# Designing a minibinder against an actinobacterial SET domain-containing protein

The most distinctive feature of this site is a tyrosine in a loop, with arginines on several sides and a few acidic residues not far away. It belongs to a SET domain-containing protein from Actinomycetes; SET domains are best known as lysine methyltransferases. The binder is a small helical protein of 89 residues.

Target sequence: MRRRYAACAGFAGRRAYPAAMAIERQPSTIAGRGWFTTGGLARGEAVAVDVAALNHSCDPTLAWAADGERVVAFRDVDPGEELTLDYATGSTDPEMVVRCHCETYRCRQLVTGDDWRIPQVQRRYAGHLAPVVQRAVDATA

Starting binder: MKNSKGLSLEEILQIWKQMLQASKDEELIKKLHKEIKKKGAGEIRSYEEAKFSLEVIIELIEESEEAKSDKAIMEGYEILKEVLKKLEQ

Folding the sequences together gives this model.
Amino acid sequence: MRRRYAACAGFAGRRAYPAAMAIERQPSTIAGRGWFTTGGLARGEAVAVDVAALNHSCDPTLAWAADGERVVAFRDVDPGEELTLDYATGSTDPEMVVRCHCETYRCRQLVTGDDWRIPQVQRRYAGHLAPVVQRAVDATA
Amino acid sequence: MKNSKGLSLEEILQIWKQMLQASKDEELIKKLHKEIKKKGAGEIRSYEEAKFSLEVIIELIEESEEAKSDKAIMEGYEILKEVLKKLEQ
């Protein structure tokens, strides 16, 4: 398995990989199309991807890095898995609403911009919240 | 449009997800989730599905000494019973 790292540039930013096809855009079983890893990822490995194009999962493969700018593999990710993010880690907008069908025991079915208030979400994603979400958590602690 | 005694489907979903996320005992939650799915429940997309899912989880908790010993599960259990009463008419 070969991986090429590129520096991520914040929430909306991304960097193109060199010519190797480390990630691919494919039809998604979650919604529409998604990004998929071709070679897999080790936990903590930074991923250069358009974060706005990631589908939601309540059991995601990616999470925010501690710097709040990059996304990293949240666990070891097998080749061919979809790259996903828990939208509750990146938004506090109460108008954000997504239905989730990930079918894991973590599935919240209706995911909203208030989900960061849920203790298990805060606990699971400690150190992995986007700055806007981390600030909201800190302000209510 | 009428809901069962003033609860919307979205409110029921919020209660459902918060109950399942309250316990620190992740292995117990995994077991409950597995049993819920085995019974064909857990999806809440209609009031009929909500009622069925509530009936299933309430019975599973009542049949499990492990679940009955978890304070967070039992607190959620009482809330779910009240929701079920409202859905029954």

The tyrosine is the target's Y105. R106 and R108 follow it closely in the same loop, and R99 and R123 add more positive charge. E103, D114 and D115 supply the negative charge, while L110 offers a greasy patch on a strand. A binder therefore meets an aromatic ring, both signs of charge and some exposed backbone within a small area.

All structures and binding effects described here are computed predictions; none was measured.

Each round applied one or more mutations to the incumbent, the best design so far. A variant predicted to be better became the new incumbent; otherwise the incumbent stayed. Contacts are described only where the modelled pose was trustworthy, which was not the case for the starting binder.

## E43→R

The E43→R variant's predicted affinity for the target increased, by a plain margin, and R43 was carried forward. Position 43 lies in the binder's loop after helix 2. The starting pose was too uncertain to show what E43 did. In the new model, R43 lightly touched the target's E103 and Q109. A likely reason for the gain is charge: arginine suits a neighbourhood containing the acidic E103 better than glutamate does.

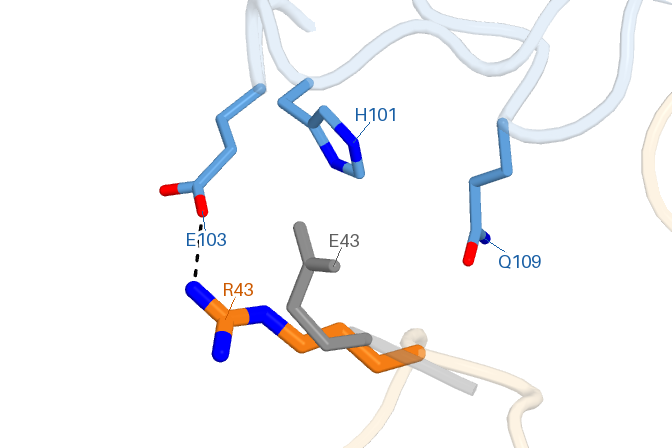
Close-up of E43→R near the target's H101, E103 and Q109, with the old side chain in gray, the new one in orange and the target's residues in blue. The close-ups each come from a single predicted structure, whose polar contacts are dashed; only those that persist from model to model count as bonds in the text.

## H33→F

What H33→F did, basically, was reduce predicted binding, and by a large margin. The incumbent kept H33. This helix 2 histidine hydrogen-bonded through its side chain to the backbone of the target's E103 and packed against T104 and Y105. The variant gave no pose clear enough to read. Phenylalanine keeps an aromatic ring but cannot hydrogen-bond through its side chain, which probably cost it the link to E103.

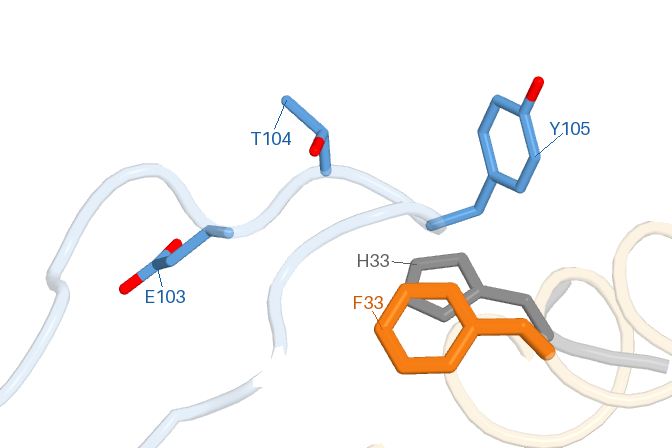
Close-up of H33→F near the target's E103, T104 and Y105.

## E26→R

Applied to the incumbent, E26→R was predicted to disfavor binding strongly, so E26 stayed. E26, near the start of helix 2, made a hydrogen bond to the target's Y105, packed on its ring and formed a salt bridge with R106. No reliable pose emerged for R26. The probable problem is charge: the mutation removed R106's acidic partner and put a second positive group in its place.

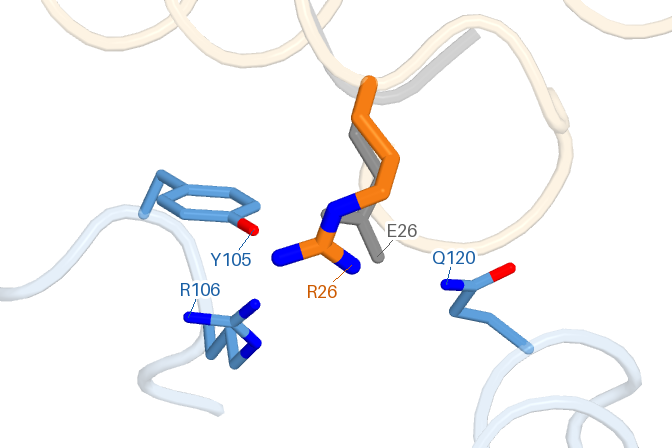
Close-up of E26→R, laid onto the earlier design's pose, near the target's Y105, R106 and Q120.

## H33→N

H33→N on the target: probable impairment, and a large one, according to the model. H33 was retained. The histidine had the same role as before, holding the backbone of the target's E103 and packing on T104 and Y105. The asparagine variant had no dependable pose. Asparagine can still hydrogen-bond, but it is smaller and has no aromatic ring, so it probably could not replace the packing on Y105.

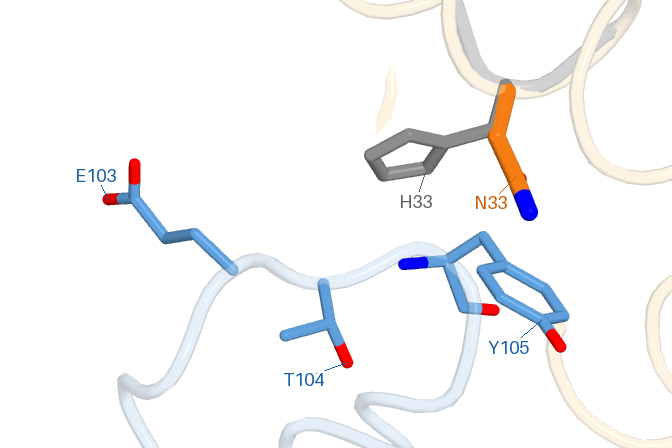
Close-up of H33→N, laid onto the earlier design's pose, near the target's E103, T104 and Y105.

## K17→Y, A22→V, K24→H and E26→A

The predicted effect of K17→Y, A22→V, K24→H and E26→A together on binding was negative, and strongly so. None was carried forward.

In helix 1, K17 formed a salt bridge with the target's D115, hydrogen-bonded to the backbone of L110 and packed on I118 and R108, despite sharing a positive charge with R108. In the following loop, A22 made a backbone hydrogen bond to R123, and K24 packed on R123. E26 held Y105 and R106.

The variant's own contacts could not be read. Losing the charges of K17 and E26 together would remove two salt bridges, a plausible cause, but the round cannot divide the blame among the four mutations.

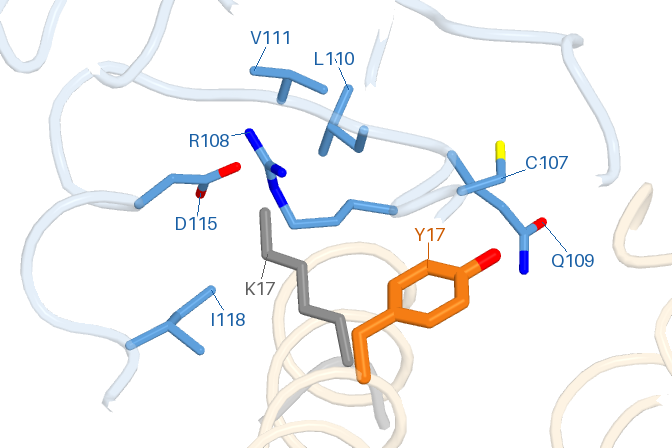
Close-up of K17→Y, laid onto the earlier design's pose, near the target's C107, R108, Q109, L110, V111, D115 and I118.

## E26→N

The E26→N variant's predicted affinity for the target decreased, again by a large margin, and the incumbent kept its glutamate. E26 was still pairing with the target's R106 while bonding to and packing on Y105. With N26, the pose was no longer trustworthy. Asparagine is close to glutamate in character but carries no charge. Like E26→R, it removed the negative charge facing R106, and that shared loss is the likeliest explanation.

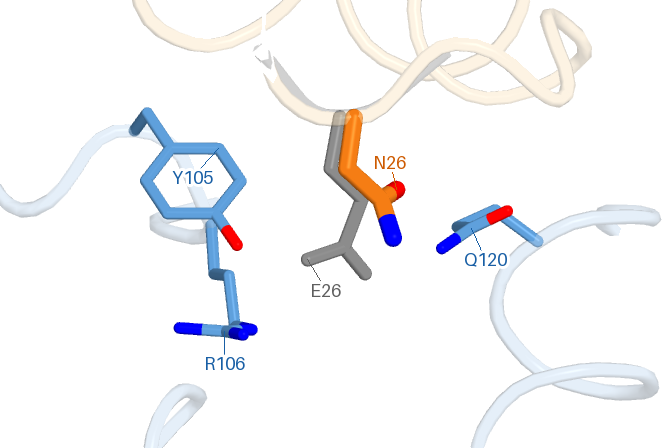
Close-up of E26→N, laid onto the earlier design's pose, near the target's Y105, R106 and Q120.

## E10→Y

What E10→Y did, basically, was reduce predicted binding by a wide margin. E10 remained. This residue sits early in helix 1, where it packed on the target's L110 without a charged partner. The tyrosine variant yielded no usable pose. The old contact does not explain so large a drop, since a tyrosine could in principle pack on a leucine too.

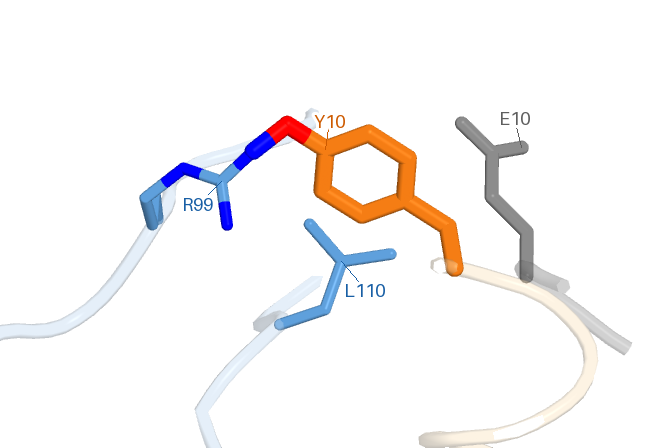
Close-up of E10→Y near the target's R99 and L110.

## S23→A

Applied to the incumbent, S23→A was predicted to disfavor binding, by a plain rather than a large margin. S23 stayed. The serine lies in the loop between the helices and made only glancing contact with the target's Q120 and R123. The variant's pose was too uncertain to compare. The mutation removes just a hydroxyl group, and such faint contacts do not account for the loss.

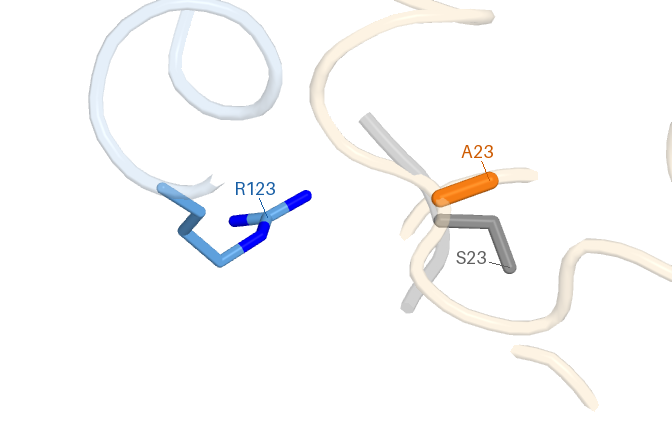
Close-up of S23→A, laid onto the earlier design's pose, near the target's R123.

## I44→M

I44→M on the target: probable impairment, predicted to be large. The incumbent kept I44. This loop residue hydrogen-bonded to the target's Q109 through its own backbone, not its side chain. No confident model of M44 was obtained. Methionine has the same backbone group to offer, so the recorded contact leaves the result unexplained.

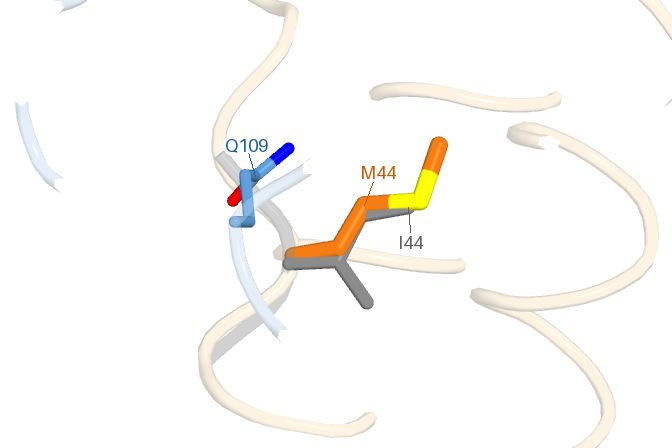
Close-up of I44→M, laid onto the earlier design's pose, near the target's Q109.

## W16→Q

The predicted effect of W16→Q on binding was negative, to a plain degree, so W16 was kept. The tryptophan is on helix 1 and at this stage only brushed the target's Q109. The glutamine variant's pose could not be trusted. The mutation swaps a large aromatic surface for a smaller polar one, which may have hurt, though the slight contact with Q109 is thin evidence.

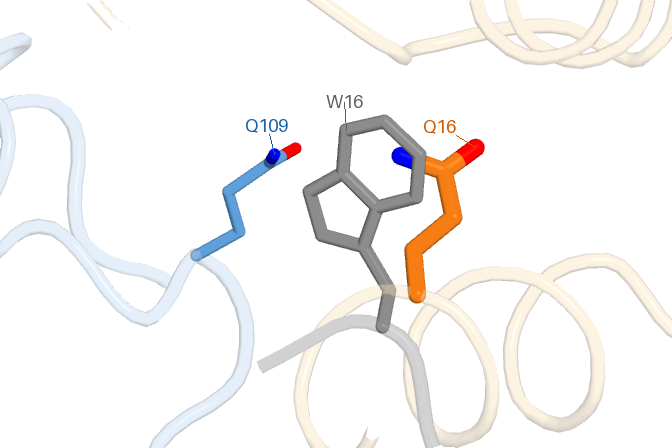
Close-up of W16→Q near the target's Q109.

## K24→A

The K24→A variant's predicted affinity for the target increased plainly, and A24 joined the incumbent. K24, in the loop between the helices, had packed on the target's R123. A24 touched that arginine only lightly, while the neighbouring S23 gained a backbone hydrogen bond to it. Relief from placing two positive charges side by side is the probable benefit.

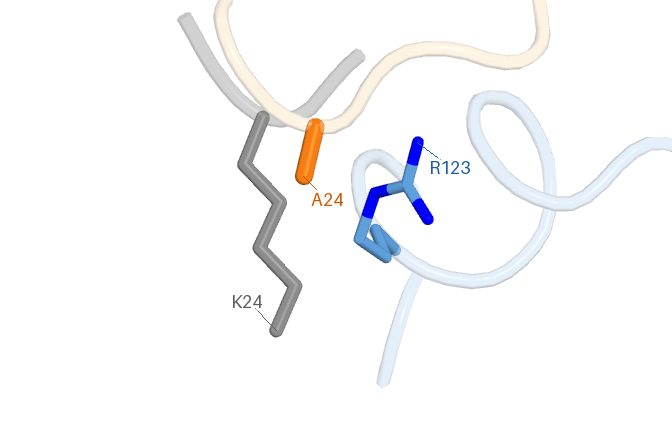
Close-up of K24→A near the target's R123.

## H33→F on the A24 background

What H33→F did here, basically, was reduce predicted binding, this time by a plain margin. H33 stayed. In this incumbent, its side chain hydrogen-bonded to the backbone of the target's T104 and packed on T104 and Y105. The variant again lacked a readable pose. As before, the likely cost was a polar link to the loop backbone that phenylalanine cannot make.

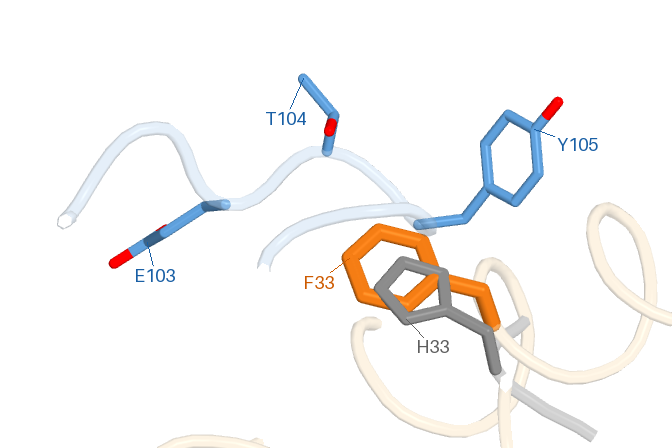
Close-up of H33→F near the target's E103, T104 and Y105.

## Q21→F

Applied to the incumbent, Q21→F was predicted to favor binding by a plain margin, and F21 was carried forward. Q21, at the end of helix 1, had packed on the target's R108, I118 and Q120, with a backbone-to-backbone hydrogen bond to Q120. F21 kept that bond and the packing on R108 and Q120. It gave up I118 but reached Y105, R106 and C107. Elsewhere, Q14 began to pack on L110. The larger aromatic side chain probably helped by covering more of the tyrosine-arginine loop.

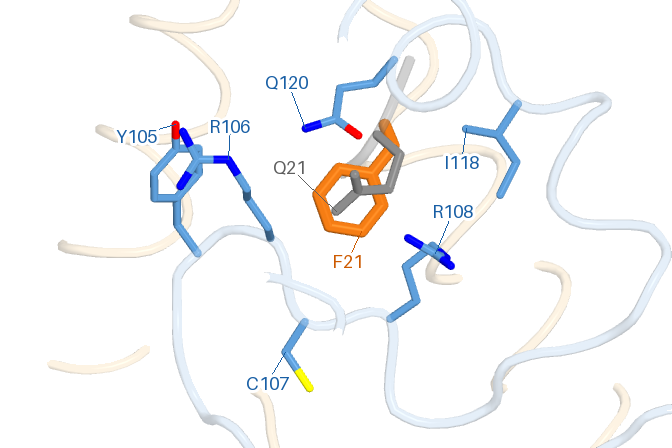
Close-up of Q21→F near the target's Y105, R106, C107, R108, I118 and Q120.

## G42→F

G42→F on the target: probable improvement, predicted to be plain in size. F42 entered the incumbent. G42, in the loop after helix 2, had offered only a backbone hydrogen bond to the target's Q109. F42 preserved it and added packing on E103 and C107.

Other contacts shifted too. L13 now packed on R99, W16 packed on Q109, and H33 bonded to the backbone of E103. F21 lost Y105, and I44 lost its backbone bond to Q109. Glycine has no side chain, so the new hydrophobic surface is the likeliest source of the gain.

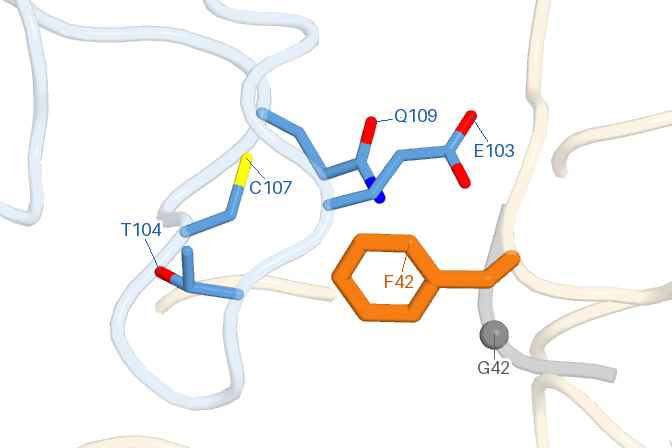
Close-up of G42→F near the target's E103, T104, C107 and Q109.

## H33→F on the F21 and F42 background

The predicted effect of H33→F on binding was negative, and large. The incumbent kept H33, whose side chain by now hydrogen-bonded to the backbone of the target's E103, T104 and Y105.

This time the pose could be read. F33 packed on those same three residues but lost the hydrogen bonds. W16 gained packing on R108, E26 a hydrogen bond to Q120, and I44 its backbone bond to Q109. In exchange, L13 lost R99, Q14 lost L110 and K17 lost its packing on D115. Packing alone apparently did not make up for the missing polar links.

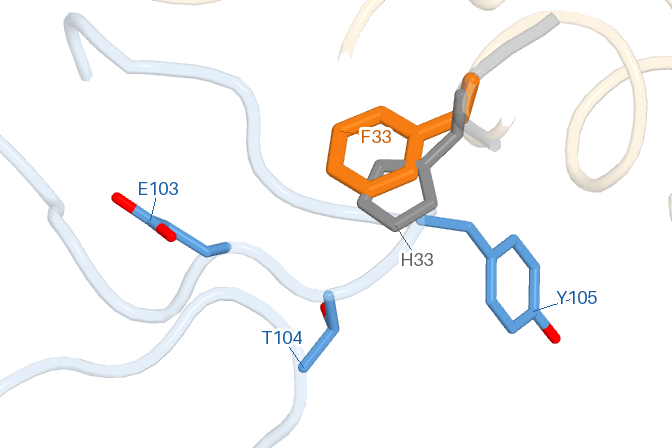
Close-up of H33→F near the target's E103, T104 and Y105.

## I12→V

The I12→V variant's predicted affinity for the target was maintained. With no gain to carry forward, the incumbent was unchanged. I12 is on helix 1 and made no steady contact with the target; neither did V12. W16 picked up packing on R108, with no visible benefit. Trading one branched hydrophobic side chain for a slightly smaller one, away from the target, would be expected to matter little.

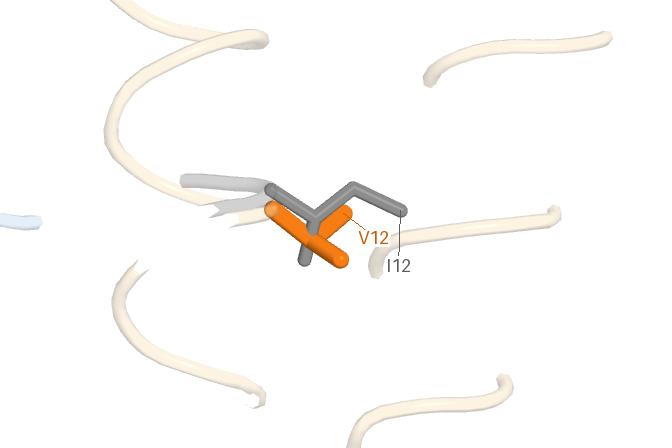
Close-up of I12→V, where no target residue is close enough to be drawn.

## L13→F

What L13→F did, basically, was reduce predicted binding by a large margin, so L13 stayed. This helix 1 leucine packed on the target's R99, Q109 and L110. F13 kept Q109 and L110 but lost R99.

Nearby, Q14 exchanged its packing on L110 for a hydrogen bond to T112, and I44 regained its backbone bond to Q109. F21 lost C107, and H33 lost its bond to the backbone of Y105. Phenylalanine's rigid ring may simply have been too bulky here.

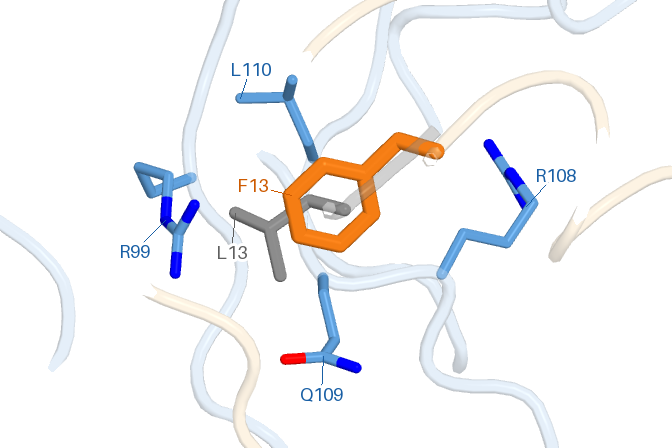
Close-up of L13→F near the target's R99, R108, Q109 and L110.

## E10→R, L13→M, I29→H and H33→F

Applied to the incumbent, E10→R, L13→M, I29→H and H33→F together were predicted to favor binding by a plain margin. All four were carried forward.

On helix 1, E10 had packed on the target's L110. R10 instead formed a salt bridge with D114, hydrogen-bonded to the backbone of P94 and packed on T112. L13 had packed on R99, Q109 and L110; M13 kept only L110.

On helix 2, I29 had grazed Y105 and Q120. H29 packed on Y105 and hydrogen-bonded to its backbone and to Q120. F33 packed on T104 and Y105 without the old histidine's bonds to the loop backbone.

Q14 moved from L110 to D114, bonding to its backbone and packing on it. Q18 gained a bond to the backbone of I118, and F21 lost C107. H29's new polar links may have offset those lost at position 33, but no round separated the four mutations.

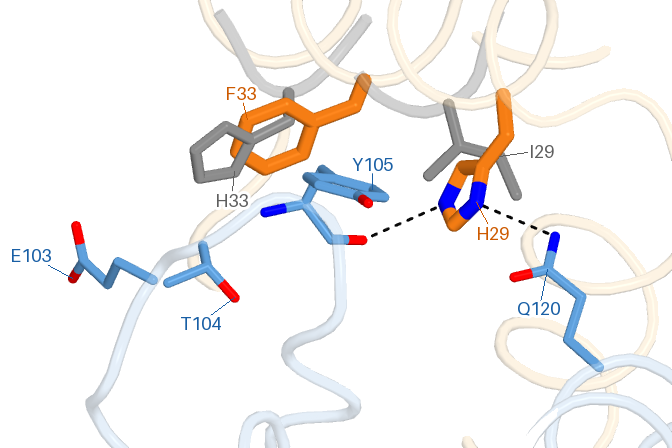
Close-up of H33→F and I29→H near the target's E103, T104, Y105 and Q120.

## S23→W

S23→W on the target: probable impairment, predicted to be plain in size. The incumbent kept S23, which made backbone hydrogen bonds to the target's Q120 and R123 from the loop between the helices. W23 retained both, but its large side chain found no packing on the target.

R10 gained packing on L110. Against that, Q14 stopped packing on D114, Q18 lost its bond to the backbone of I118, and A22 lost its backbone bond to R123. The added bulk probably disturbed the surrounding fit.

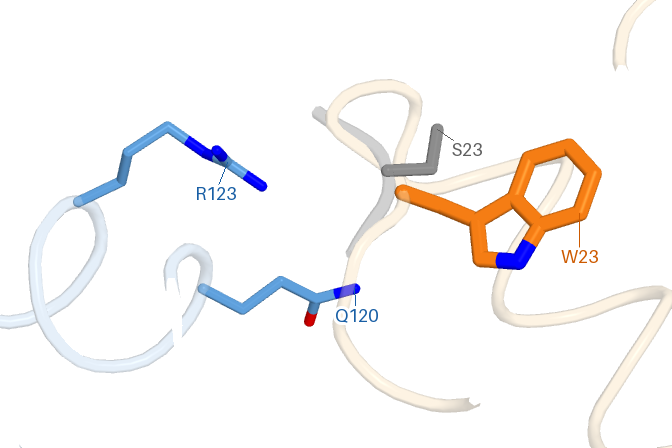
Close-up of S23→W near the target's Q120 and R123.

## The final design

The best design overall was the incumbent that entered the S23→W round. It carries R43, A24, F21 and F42, plus R10, M13, H29 and F33. It was predicted to bind far better than the starting binder, and its modelled interface is confident. Whether it binds in reality is unknown.

Final binder: MKNSKGLSLREIMQIWKQMLFASADEELHKKLFKEIKKKGAFRIRSYEEAKFSLEVIIELIEESEEAKSDKAIMEGYEILKEVLKKLEQ

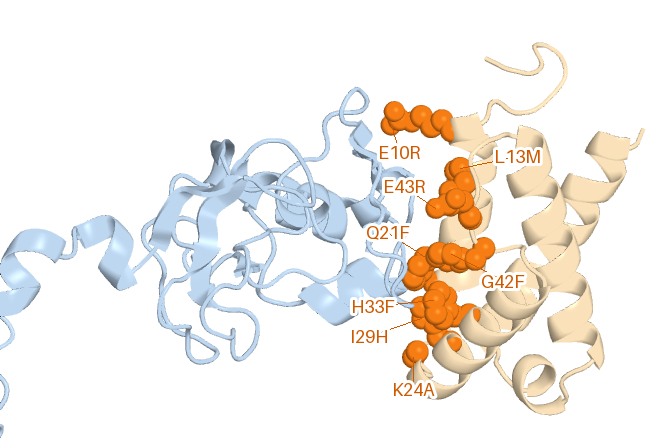
The whole final complex, with the target in pale blue, the binder in pale orange and the side chains that differ from the start shown as orange spheres.

## What this target wants from a binder

The predictions favor a binder that surrounds the target's Y105 while respecting the charges around it. The clearest requirement is an acid at position 26. Glutamate pairs with R106 and bonds to Y105, and both single replacements, one neutral and one positive, were predicted to be much worse.

Positions 29 and 33 are best considered together. An aromatic side chain at 33 suits T104 and Y105, but the loop backbone also seems to want a polar partner. H33→F was unfavorable each time it was made alone and acceptable only alongside H29 and two other mutations. That makes H29 a plausible partner, not a proven one.

Aromatic side chains are favored at 21, against the arginine-rich loop and Q120, and at 42, where F42 packs on Q109 in the final model. W16, which packs on R108 and Q109 there, is also worth keeping. Position 13 calls for a hydrophobic side chain against L110. Leucine and methionine both appeared in successful designs, while phenylalanine was strongly disfavored.

Charge should match the local partner. R43 pairs with E103, K17 with D115 and R10 with D114, although K17 and R10 were tested only in combination with other changes. Near R123, alanine at 24 was favored over lysine.

The loop between the helices works mainly through its backbone, so a small serine at 23 is the safer choice; both alanine and tryptophan were disfavored. I44 also contributes through its backbone, and the penalty for methionine there remains unexplained.

The main things to avoid are losing the acid facing R106, crowding R123 with positive charge, adding bulk at 13 or 23, and removing a polar link to the Y105 loop without supplying another.